Designing a minibinder against a thioredoxin domain-containing protein

Target, a thioredoxin domain-containing protein: MTELTSASVAAETAWLDRWSAGPTETDLAPLRDGSAAPDLTLPDHTGRGRQLSEFWTGAPALLMFWRHFGCSCGATRAARLESEWSDYRDAGLAPVIISLGDPVRASAYRVTHALSAPVLCDPEARAYRAFGVGHWAVERVLYDAPAPFLSHSREVGKAFQESRRRRGNPPVDDPWRSVAEFVIAPTGRVRLAYGYQYCEDFPDPRVITTAARLSVR

Starting binder: SLEKFLRIFFKVSKSNKKEYLKVLDTIFKNAKDNSERILLIRKFLRKAISSGTDPEAAFELQRLYEEYRIAGLKNNGKIKIDIEKLKKIIKKLL

Predicted starting complex, target first:
């Protein structure tokens, strides 16, 4: 039996509060193409502060807003990102991942999935909200879950956390946060805003690379 | 039936241009409301884009779909979708 630290108890309690509350940001207006991309500073996976605008200075950027690190669809997107890497590079596009994690968990995730892109950390979802990457409704997140999960009760959440801890899995973040990808032109304008409608709603790489090429013309 | 027709289309790996245009007409004519129409167009566009060869047409379709989806959110699903504009781009794509 593994004892929890005071910090781990606080983190689990905070997560249970979010889980019990359910999605509260389901109607954020998506950031549209043509809008100015929000700029702010986030630590990357090494803990170093990075200003978002540095990624689109001189060349277009692909900003990828991921779900929490416990999502299996994230592993699939990571594998696709690596297989599509040369296509993005040939289009002059540099991928950057925004995550809900902290530098330690983000660094471990990069190693586990052999990611080449920097992983930025946004545990308070400031960049997510600024780009209009809100919550999905319960049924969208839990579409195949057993009926008791749809209630998102505190008891179900505790059982879920205990099961993950028994398997040695790291804690997860905001369970309701959706996914989006953005191509930002060197001018700082959004050239493509791609809001996922479900976890595996991955964009066709040719849509992304076309947006990148059009962003410099 | 609409349901059976669409299930066959979405399960096959290859379809010709005429089938894509016919499916789009079928969605517009037979979807019960704009919410269902938008969802079916999303599934349709994913298949069309993956099958198409014109990347700029694929980008145009994705952008146009997003315009319709967002407009529907703002107007409680009461939007007009320009099927002829969609068809024009689909013809370039395929």
């Amino acid at each position: 039996m593994t004892e929890l630290t005071s910090a781990s108890v606080a983190a689990e309690t905070a997560w249970l509060d979010r889980w019990s509350a359910g999605p509260t940001e389901t109607d954020l207006a998506p950031l549209r193409d043509g809008s100015a991309a929000p700029d702010l500073t986030l630590p990357d996976h090494t803990g170093r502060g990075r200003q978002l605008s540095e990624f689109w200075t001189g060349a277009p950027a692909l900003l990828m807003f991921w779900r929490h690190f416990g999502c299996s669809c994230g592993a699939t997107r990571a594998a696709r990102l690596e297989s599509e890497w040369s296509d993005y590079r040939d289009a002059g596009l540099a991928p950057v991942i925004i995550s809900l994690g902290d530098p330690v968990r983000a660094s471990a995730y990069r190693v586990t999935h052999a990611l080449s892109a920097p992983v930025l950390c946004d545990p308070e979802a400031r960049a997510y909200r600024a780009f209009g990457v809100g919550h999905w409704a319960v049924e969208r997140v839990l579409y195949d879950a057993p009926a008791p999960f749809l209630s998102h009760s505190r008891e179900v959440g505790k059982a879920f956390q205990e099961s993950r801890r028994r398997r040695g899995n790291p804690p997860v973040d905001d369970p309701w946060r959706s996914v989006a990808e953005f191509v930002i032109a060197p001018t700082g304008r959004v050239r493509l805003a791609y809001g996922y409608q479900y976890c595996e709603d991955f964009p066709d790489p040719r849509v992304i690379t076309t947006a990148a090429r059009l962003s410099v013309r | 039936s609409l349901e059976k027709f669409l299930r066959i289309f979405f399960k096959v790996s290859k379809s010709n241009k005429k089938e894509y245009l016919k499916v789009l007409d079928t969605i517009f004519k037979n979807a019960k409301d704009n919410s269902e129409r938008i969802l079916l167009i999303r599934k349709f566009l994913r298949k069309a884009i993956s099958s198409g060869t014109d990347p700029e047409a694929a980008f145009e379709l994705q952008r146009l779909y997003e315009e319709y989806r967002i407009a529907g959110l703002k107007n409680n699903g009461k939007i007009k979708i320009d099927i002829e504009k969609l068809k024009k781009i689909i013809k370039k794509l395929l």

Every structure and outcome here is a computed view of the interface, and none is a laboratory measurement.

1. If I had to sum up R63H+R69G, the prediction would be: much worse. Both positions lie on the binder's helix 4. In the starting design, our baseline, R63 forms a salt bridge with target D33 and R69 rests against target Q197. Histidine is shorter and mostly uncharged, while glycine has no side chain and tends to loosen a helix. The variant cannot be placed reliably on the target, so I can't say which loss matters more.

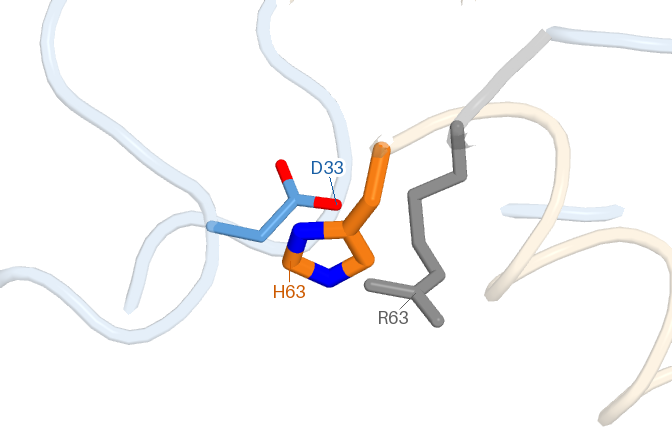
R63H beside target D33, with the old side chain in gray, the new one in orange and the target in blue. Only one of the repeated predictions is pictured each time, with dashes for its possible hydrogen bonds; only those that persist from model to model count as bonds in the text.

2. Were the binder to take on R42L+R69K, the result would be a large predicted loss of binding. Binder R42, on helix 3, hydrogen-bonds to and lies against target Y194 and pairs with target D201. Leucine can supply neither polar interaction and makes no lasting contact. K69 keeps the contact with target Q197 and adds a hydrogen bond to the G195 backbone, so I suspect position 42. Binder R46 also shifts its hydrogen bond from target Y198 to Y194.

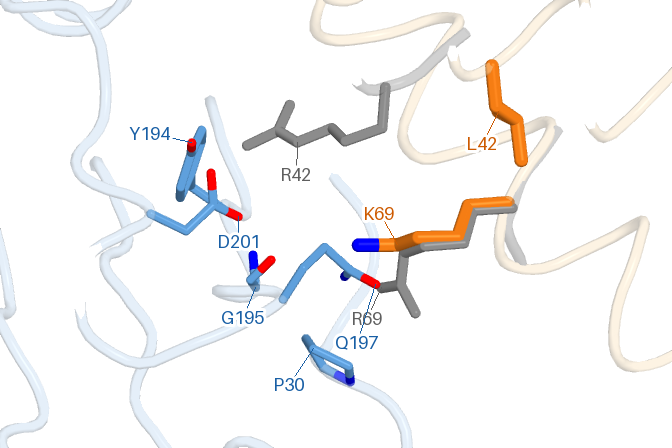
R69K and R42L, with target P30, Y194, G195, Q197 and D201.

3. Here R46K+R63F is under evaluation, and the resulting binder is predicted to hold the target far more loosely than the baseline. On binder helix 3, K46 keeps the arginine's salt bridge to target D201 and its hydrogen bond to the F202 backbone, but loses the one to Y198. Binder F63 still touches target D33 but cannot pair with its charge. Either loss could be responsible, though position 46 illustrates how lysine can match arginine's charge without matching its spread of hydrogen-bond donors.

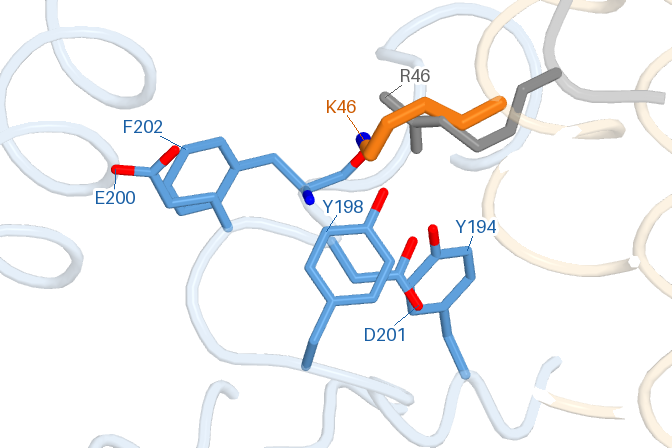
R46K among target Y194, Y198, E200, D201 and F202.

4. Next is R46Y+F59Q, and the predicted verdict is a heavy loss. In the baseline, F59 on binder helix 4 covers a largely hydrophobic patch formed by target R191, L192, T210, A211 and L214. Polar glutamine finds no steady partner. Binder Y46 gives up the salt bridge to target D201 and instead meets D144, A145, Q197 and Y198. The binder docks differently, probably because likely anchors on both helices have changed at once.

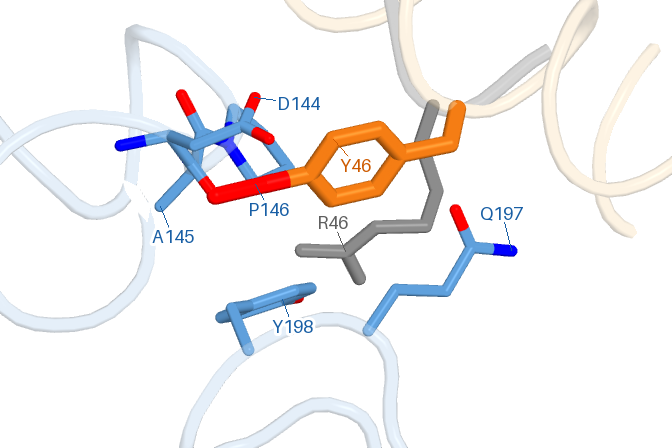
R46Y with target D144, A145, P146, Q197 and Y198, the old binder laid onto the new pose.

5. The binder bearing A58K+R69D is predicted to underperform the baseline badly. A58, on binder helix 4, only grazes target V207, and a long, charged lysine may fit poorly beside that hydrophobic residue. Aspartate at binder position 69 reverses the charge and shortens the side chain that reached target Q197. No trustworthy docking emerges, so both explanations are conjecture.

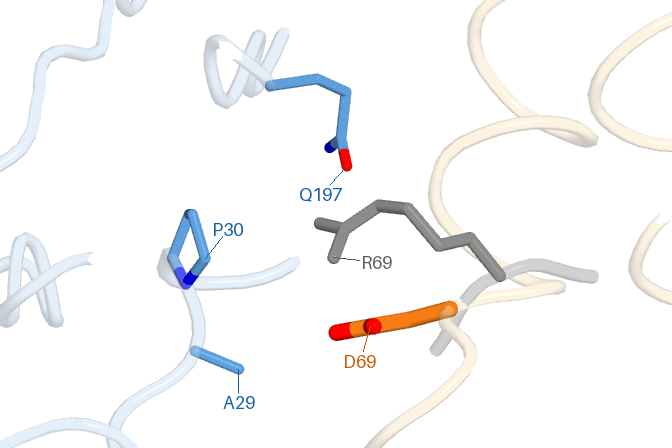
R69D near target A29, P30 and Q197.

6. As for R63Q+R69P, this binder is expected to bind much more loosely. Glutamine removes the charge that paired with target D33. Proline, besides replacing the arginine that lay on target Q197, lacks a backbone NH and is likely to distort binder helix 4. Again the model finds no convincing arrangement, and the proline makes this a poor test of position 63.

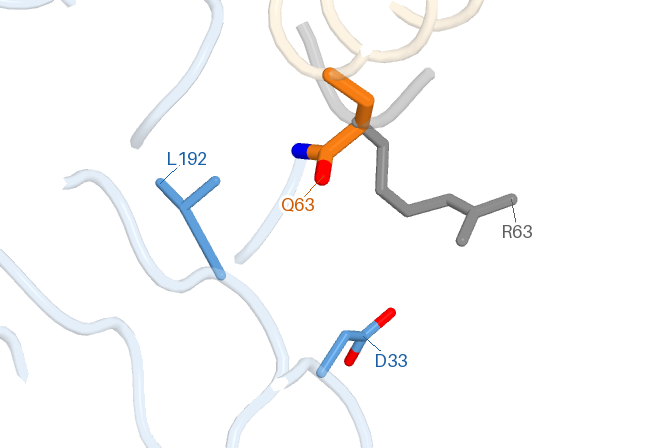
R63Q with target D33 and L192.

7. If I had to sum up S50K+G72A in a word, the prediction would be: better. Neither side chain does much at the interface. S50, on binder helix 3, brushes target D204 and R206, and K50 brushes only R206; position 72 makes no steady contact before or after. The gains appear elsewhere: binder R42 hydrogen-bonds to the backbone of target G195, binder I49 meets target V207, and binder K74 meets target A29. Alanine favors a helix more than glycine does, so a firmer helix 4 is plausible, but the mutations are not separated. This variant becomes the baseline.

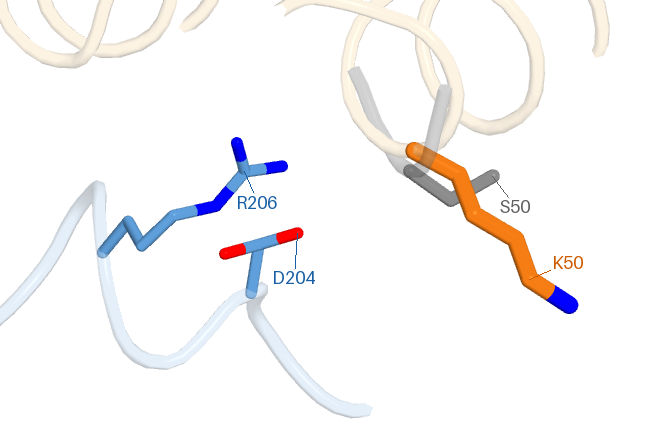
S50K beside target D204 and R206.

8. Were the binder to take on I38Y+Y65R, the result would be essentially no change in predicted binding. On binder helix 3, Y38 makes a hydrogen bond to target Q197 where isoleucine had no regular partner. On helix 4, R65 replaces a tyrosine that skimmed Q197 and forms a salt bridge with target D201. But binder R42 loses its own bridge to D201 and its hydrogen bonds to Y194 and G195. The new contacts seem to substitute for old ones, and the baseline stays.

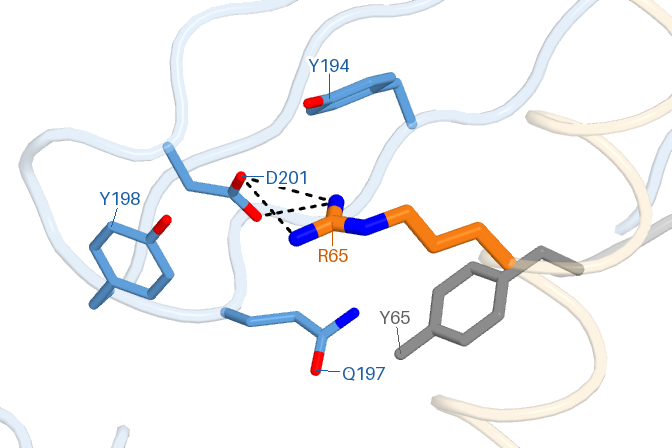
Y65R with target Y194, Q197, Y198 and D201.

9. Now K50S+F59L is being evaluated, and the resulting binder is predicted to be about as tight as the baseline. Restored S50 again lightly touches target D204 and R206. The smaller L59 keeps target T210 and A211 but no longer reaches R191, L192 or L214. There may be compensation along helix 4, where binder R63 hydrogen-bonds to the backbone of target R191 and binder E66 engages target A193 and G195, although helix 3 sheds some contacts. Neither mutation is kept.

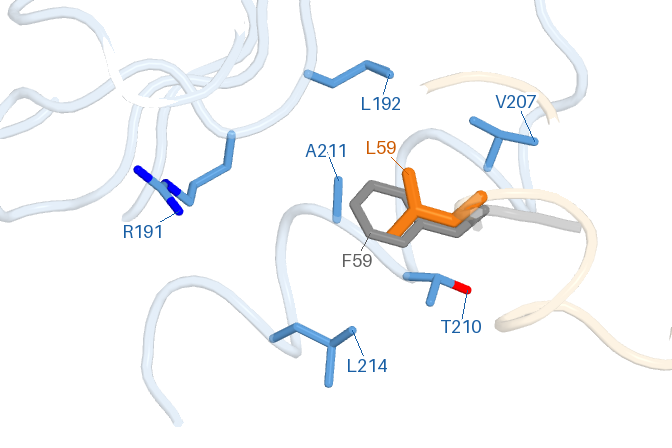
F59L against target R191, L192, V207, T210, A211 and L214.

10. We turn to K50N+I70E, and the predicted verdict is a large loss. N50 remains marginal, like the lysine before it. I70, on binder helix 4, lies against P30 and R32 in a target loop; glutamate gains a salt bridge to R32 but leaves P30. Binder K74 also loses target A29, and binder R42 its bond to target G195. My inference is that nonpolar packing on this loop is worth more than a charge pair, though N50 may contribute.

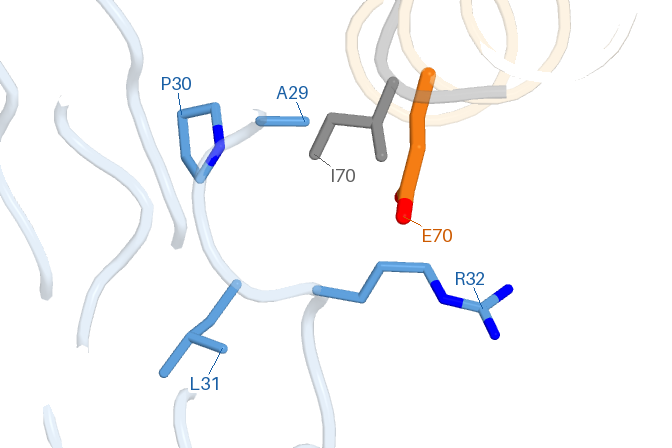
I70E beside target A29, P30, L31 and R32.

11. The binder bearing Q62N+R69Y is predicted to outperform the baseline. N62, on binder helix 4, keeps glutamine's contacts with target Y194 and V207 using a shorter side chain. Binder R69 lay against target G195 and Q197, whereas Y69 spans Q197 and P30, and an aromatic ring is a good partner for proline. On helix 3, binder L39 now meets target Y198, and binder R42 settles against target Y194 and D201. The tyrosine is the more obvious explanation, but it is not tested alone. Both mutations join the baseline.

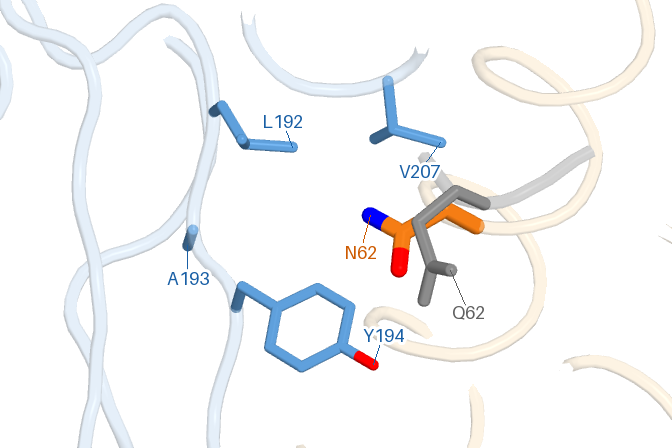
Q62N with target L192, A193, Y194 and V207.

12. As for E66K+E67A, this binder is expected to bind far more loosely. In the baseline, E66 on binder helix 4 lies along a target strand at A193 and Y194 and hydrogen-bonds to the G195 backbone. Lysine reverses the charge and cannot accept a hydrogen bond as a carboxylate does. Binder E67 has only a glancing contact with target R32, so I suspect position 66, but there is no dependable complex to inspect.

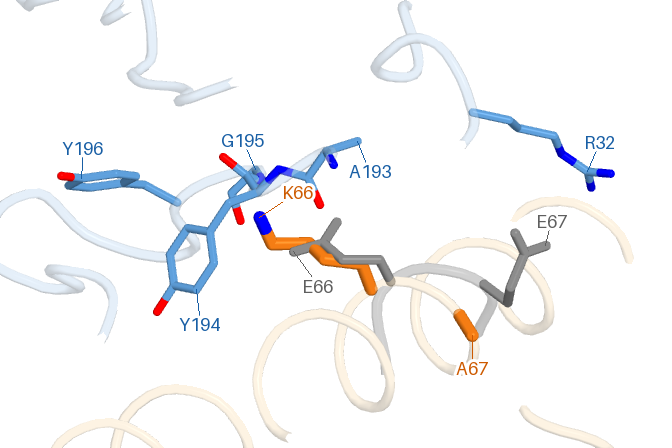
E66K and E67A with target R32, A193, Y194, G195 and Y196, the variant laid onto the earlier design's pose.

13. If I had to sum up P55G+A58F, the prediction would be: much worse. Both residues sit early in binder helix 4, with P55 just touching target R206 and T210, and A58 just touching V207. Glycine adds flexibility, and phenylalanine may be too bulky for the gap facing this target helix. The variant finds no settled placement, and the light original contacts do not explain so large a fall.

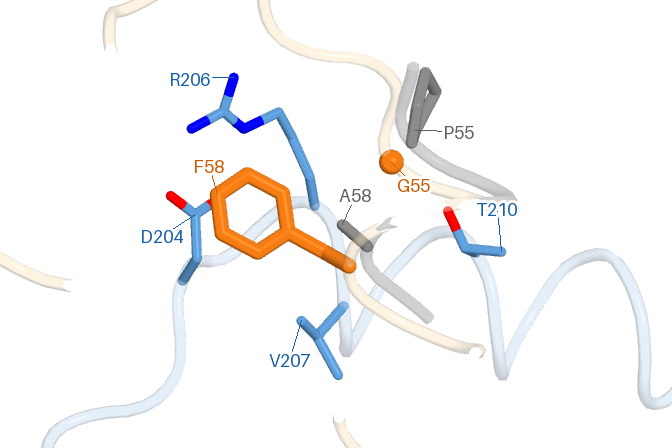
A58F and P55G near target D204, R206, V207 and T210.

14. Were the binder to take on F59L+Y65R, the result would be a large predicted loss of binding. L59 again covers only target T210 and A211. Binder R65 trades the tyrosine's packing on target Q197 for contacts with Y194, G195 and D201, while binder R42 comes away from target Y194 and binder L39 from target Y198. Each mutation appeared earlier in a neutral pair, but with another partner and on another baseline. Perhaps reduced hydrophobic coverage and a displaced R42 are too costly together.

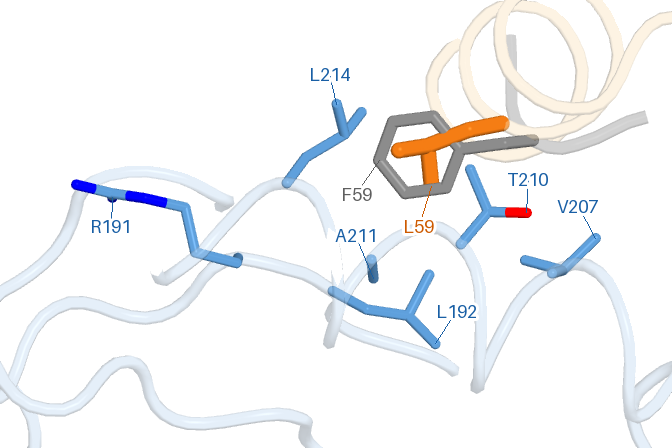
F59L with target R191, L192, V207, T210, A211 and L214.

15. This time A58F+E66H is under evaluation, and the resulting binder is predicted to be far looser than the baseline. Phenylalanine again adds bulk facing target V207. Histidine can hydrogen-bond, but its shorter, rigid side chain may not reproduce the reach of binder E66 to the backbone of target G195. The docking is too uncertain to assign the loss to either.

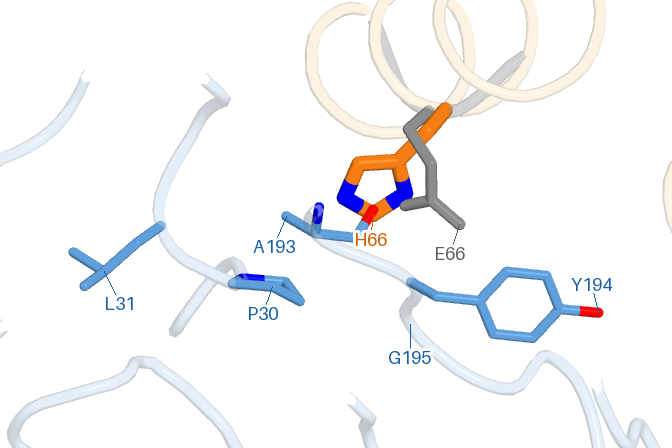
E66H with target P30, L31, A193, Y194 and G195.

16. Next comes L39K+P55G, and the predicted verdict is a steep loss. Binder L39 lies against the ring of target Y198, and lysine abandons that contact. Binder K43 also leaves Y198, binder R46 loses its bond to target F202, and binder Y69 leaves target P30. Binder G55 gains a backbone hydrogen bond to target T210, and binder E56 a salt bridge to target R217, but these apparently do not repay the losses.

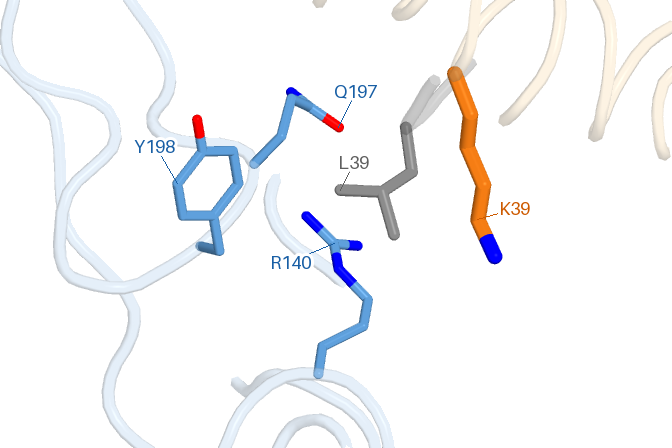
L39K near target R140, Q197 and Y198.

17. The binder bearing R46M+E66L is predicted to fall far short of the baseline. Binder R46 pairs with target D201 and hydrogen-bonds to Y198 and the backbones of E200 and F202, while binder E66 bonds to target G195. Methionine and leucine keep some bulk but cannot replace those polar interactions. No credible binding mode is found, consistent with this surface needing more than hydrophobic bulk.

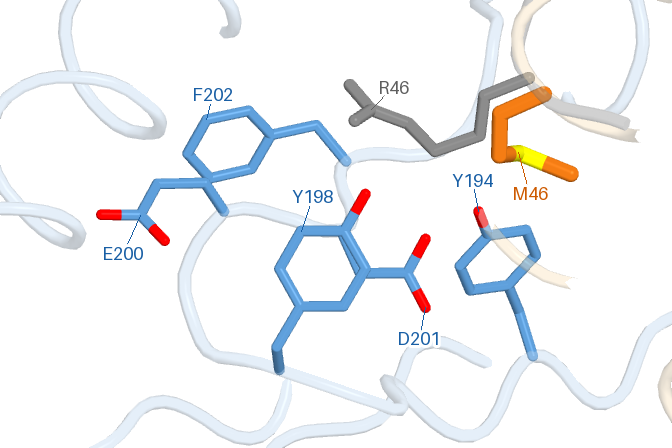
R46M with target Y194, Y198, E200, D201 and F202, the variant laid onto the earlier design's pose.

The best design overall is variant 11, which carries S50K+Q62N+R69Y+G72A. It is predicted to bind better than the starting design, with a confidently modelled interface.

Final binder: SLEKFLRIFFKVSKSNKKEYLKVLDTIFKNAKDNSERILLIRKFLRKAIKSGTDPEAAFELNRLYEEYYIAALKNNGKIKIDIEKLKKIIKKLL

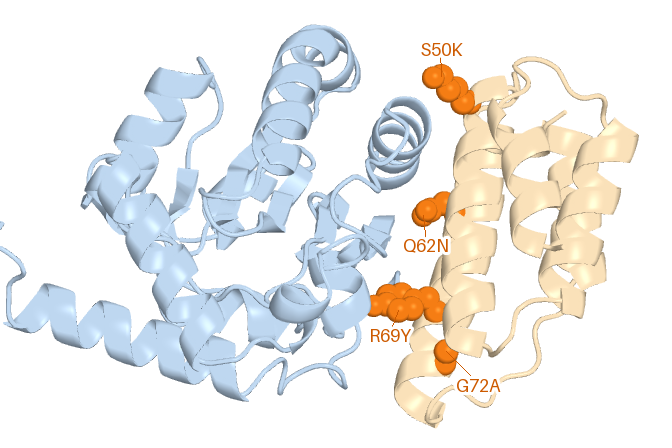
The final complex, with the target in pale blue, the binder in pale orange and the side chains that differ from the start as orange spheres.

What does this target want? Since mutations came in pairs, the assignments are inferences, but the predictions favor a polar center flanked by hydrophobic packing. On binder helix 3 they favor arginines at 42 and 46, which share target D201 and hydrogen-bond to Y194, Y198 and nearby backbone, with leucine at 39 against target Y198. On helix 4 they favor glutamate at 66 for the backbone of target G195, and a large hydrophobic residue at 59 for the patch around target L192, A211 and L214. Phenylalanine covers that patch most fully, and leucine is tolerated in only one setting.

The predictions also favor binder Y69 and I70 against target P30, accompanied by N62 against target Y194 and V207, and by K50 and A72, whose role appears indirect. Binder P55, A58 and R63 are best left alone, since every variant changing them fares much worse. Avoid glycine or proline substitutions in helix 4, bulk at 58, and charges in place of the nonpolar side chains at 39 and 70. Be wary, too, of a new salt bridge that displaces an existing contact, because no such exchange here improves predicted binding.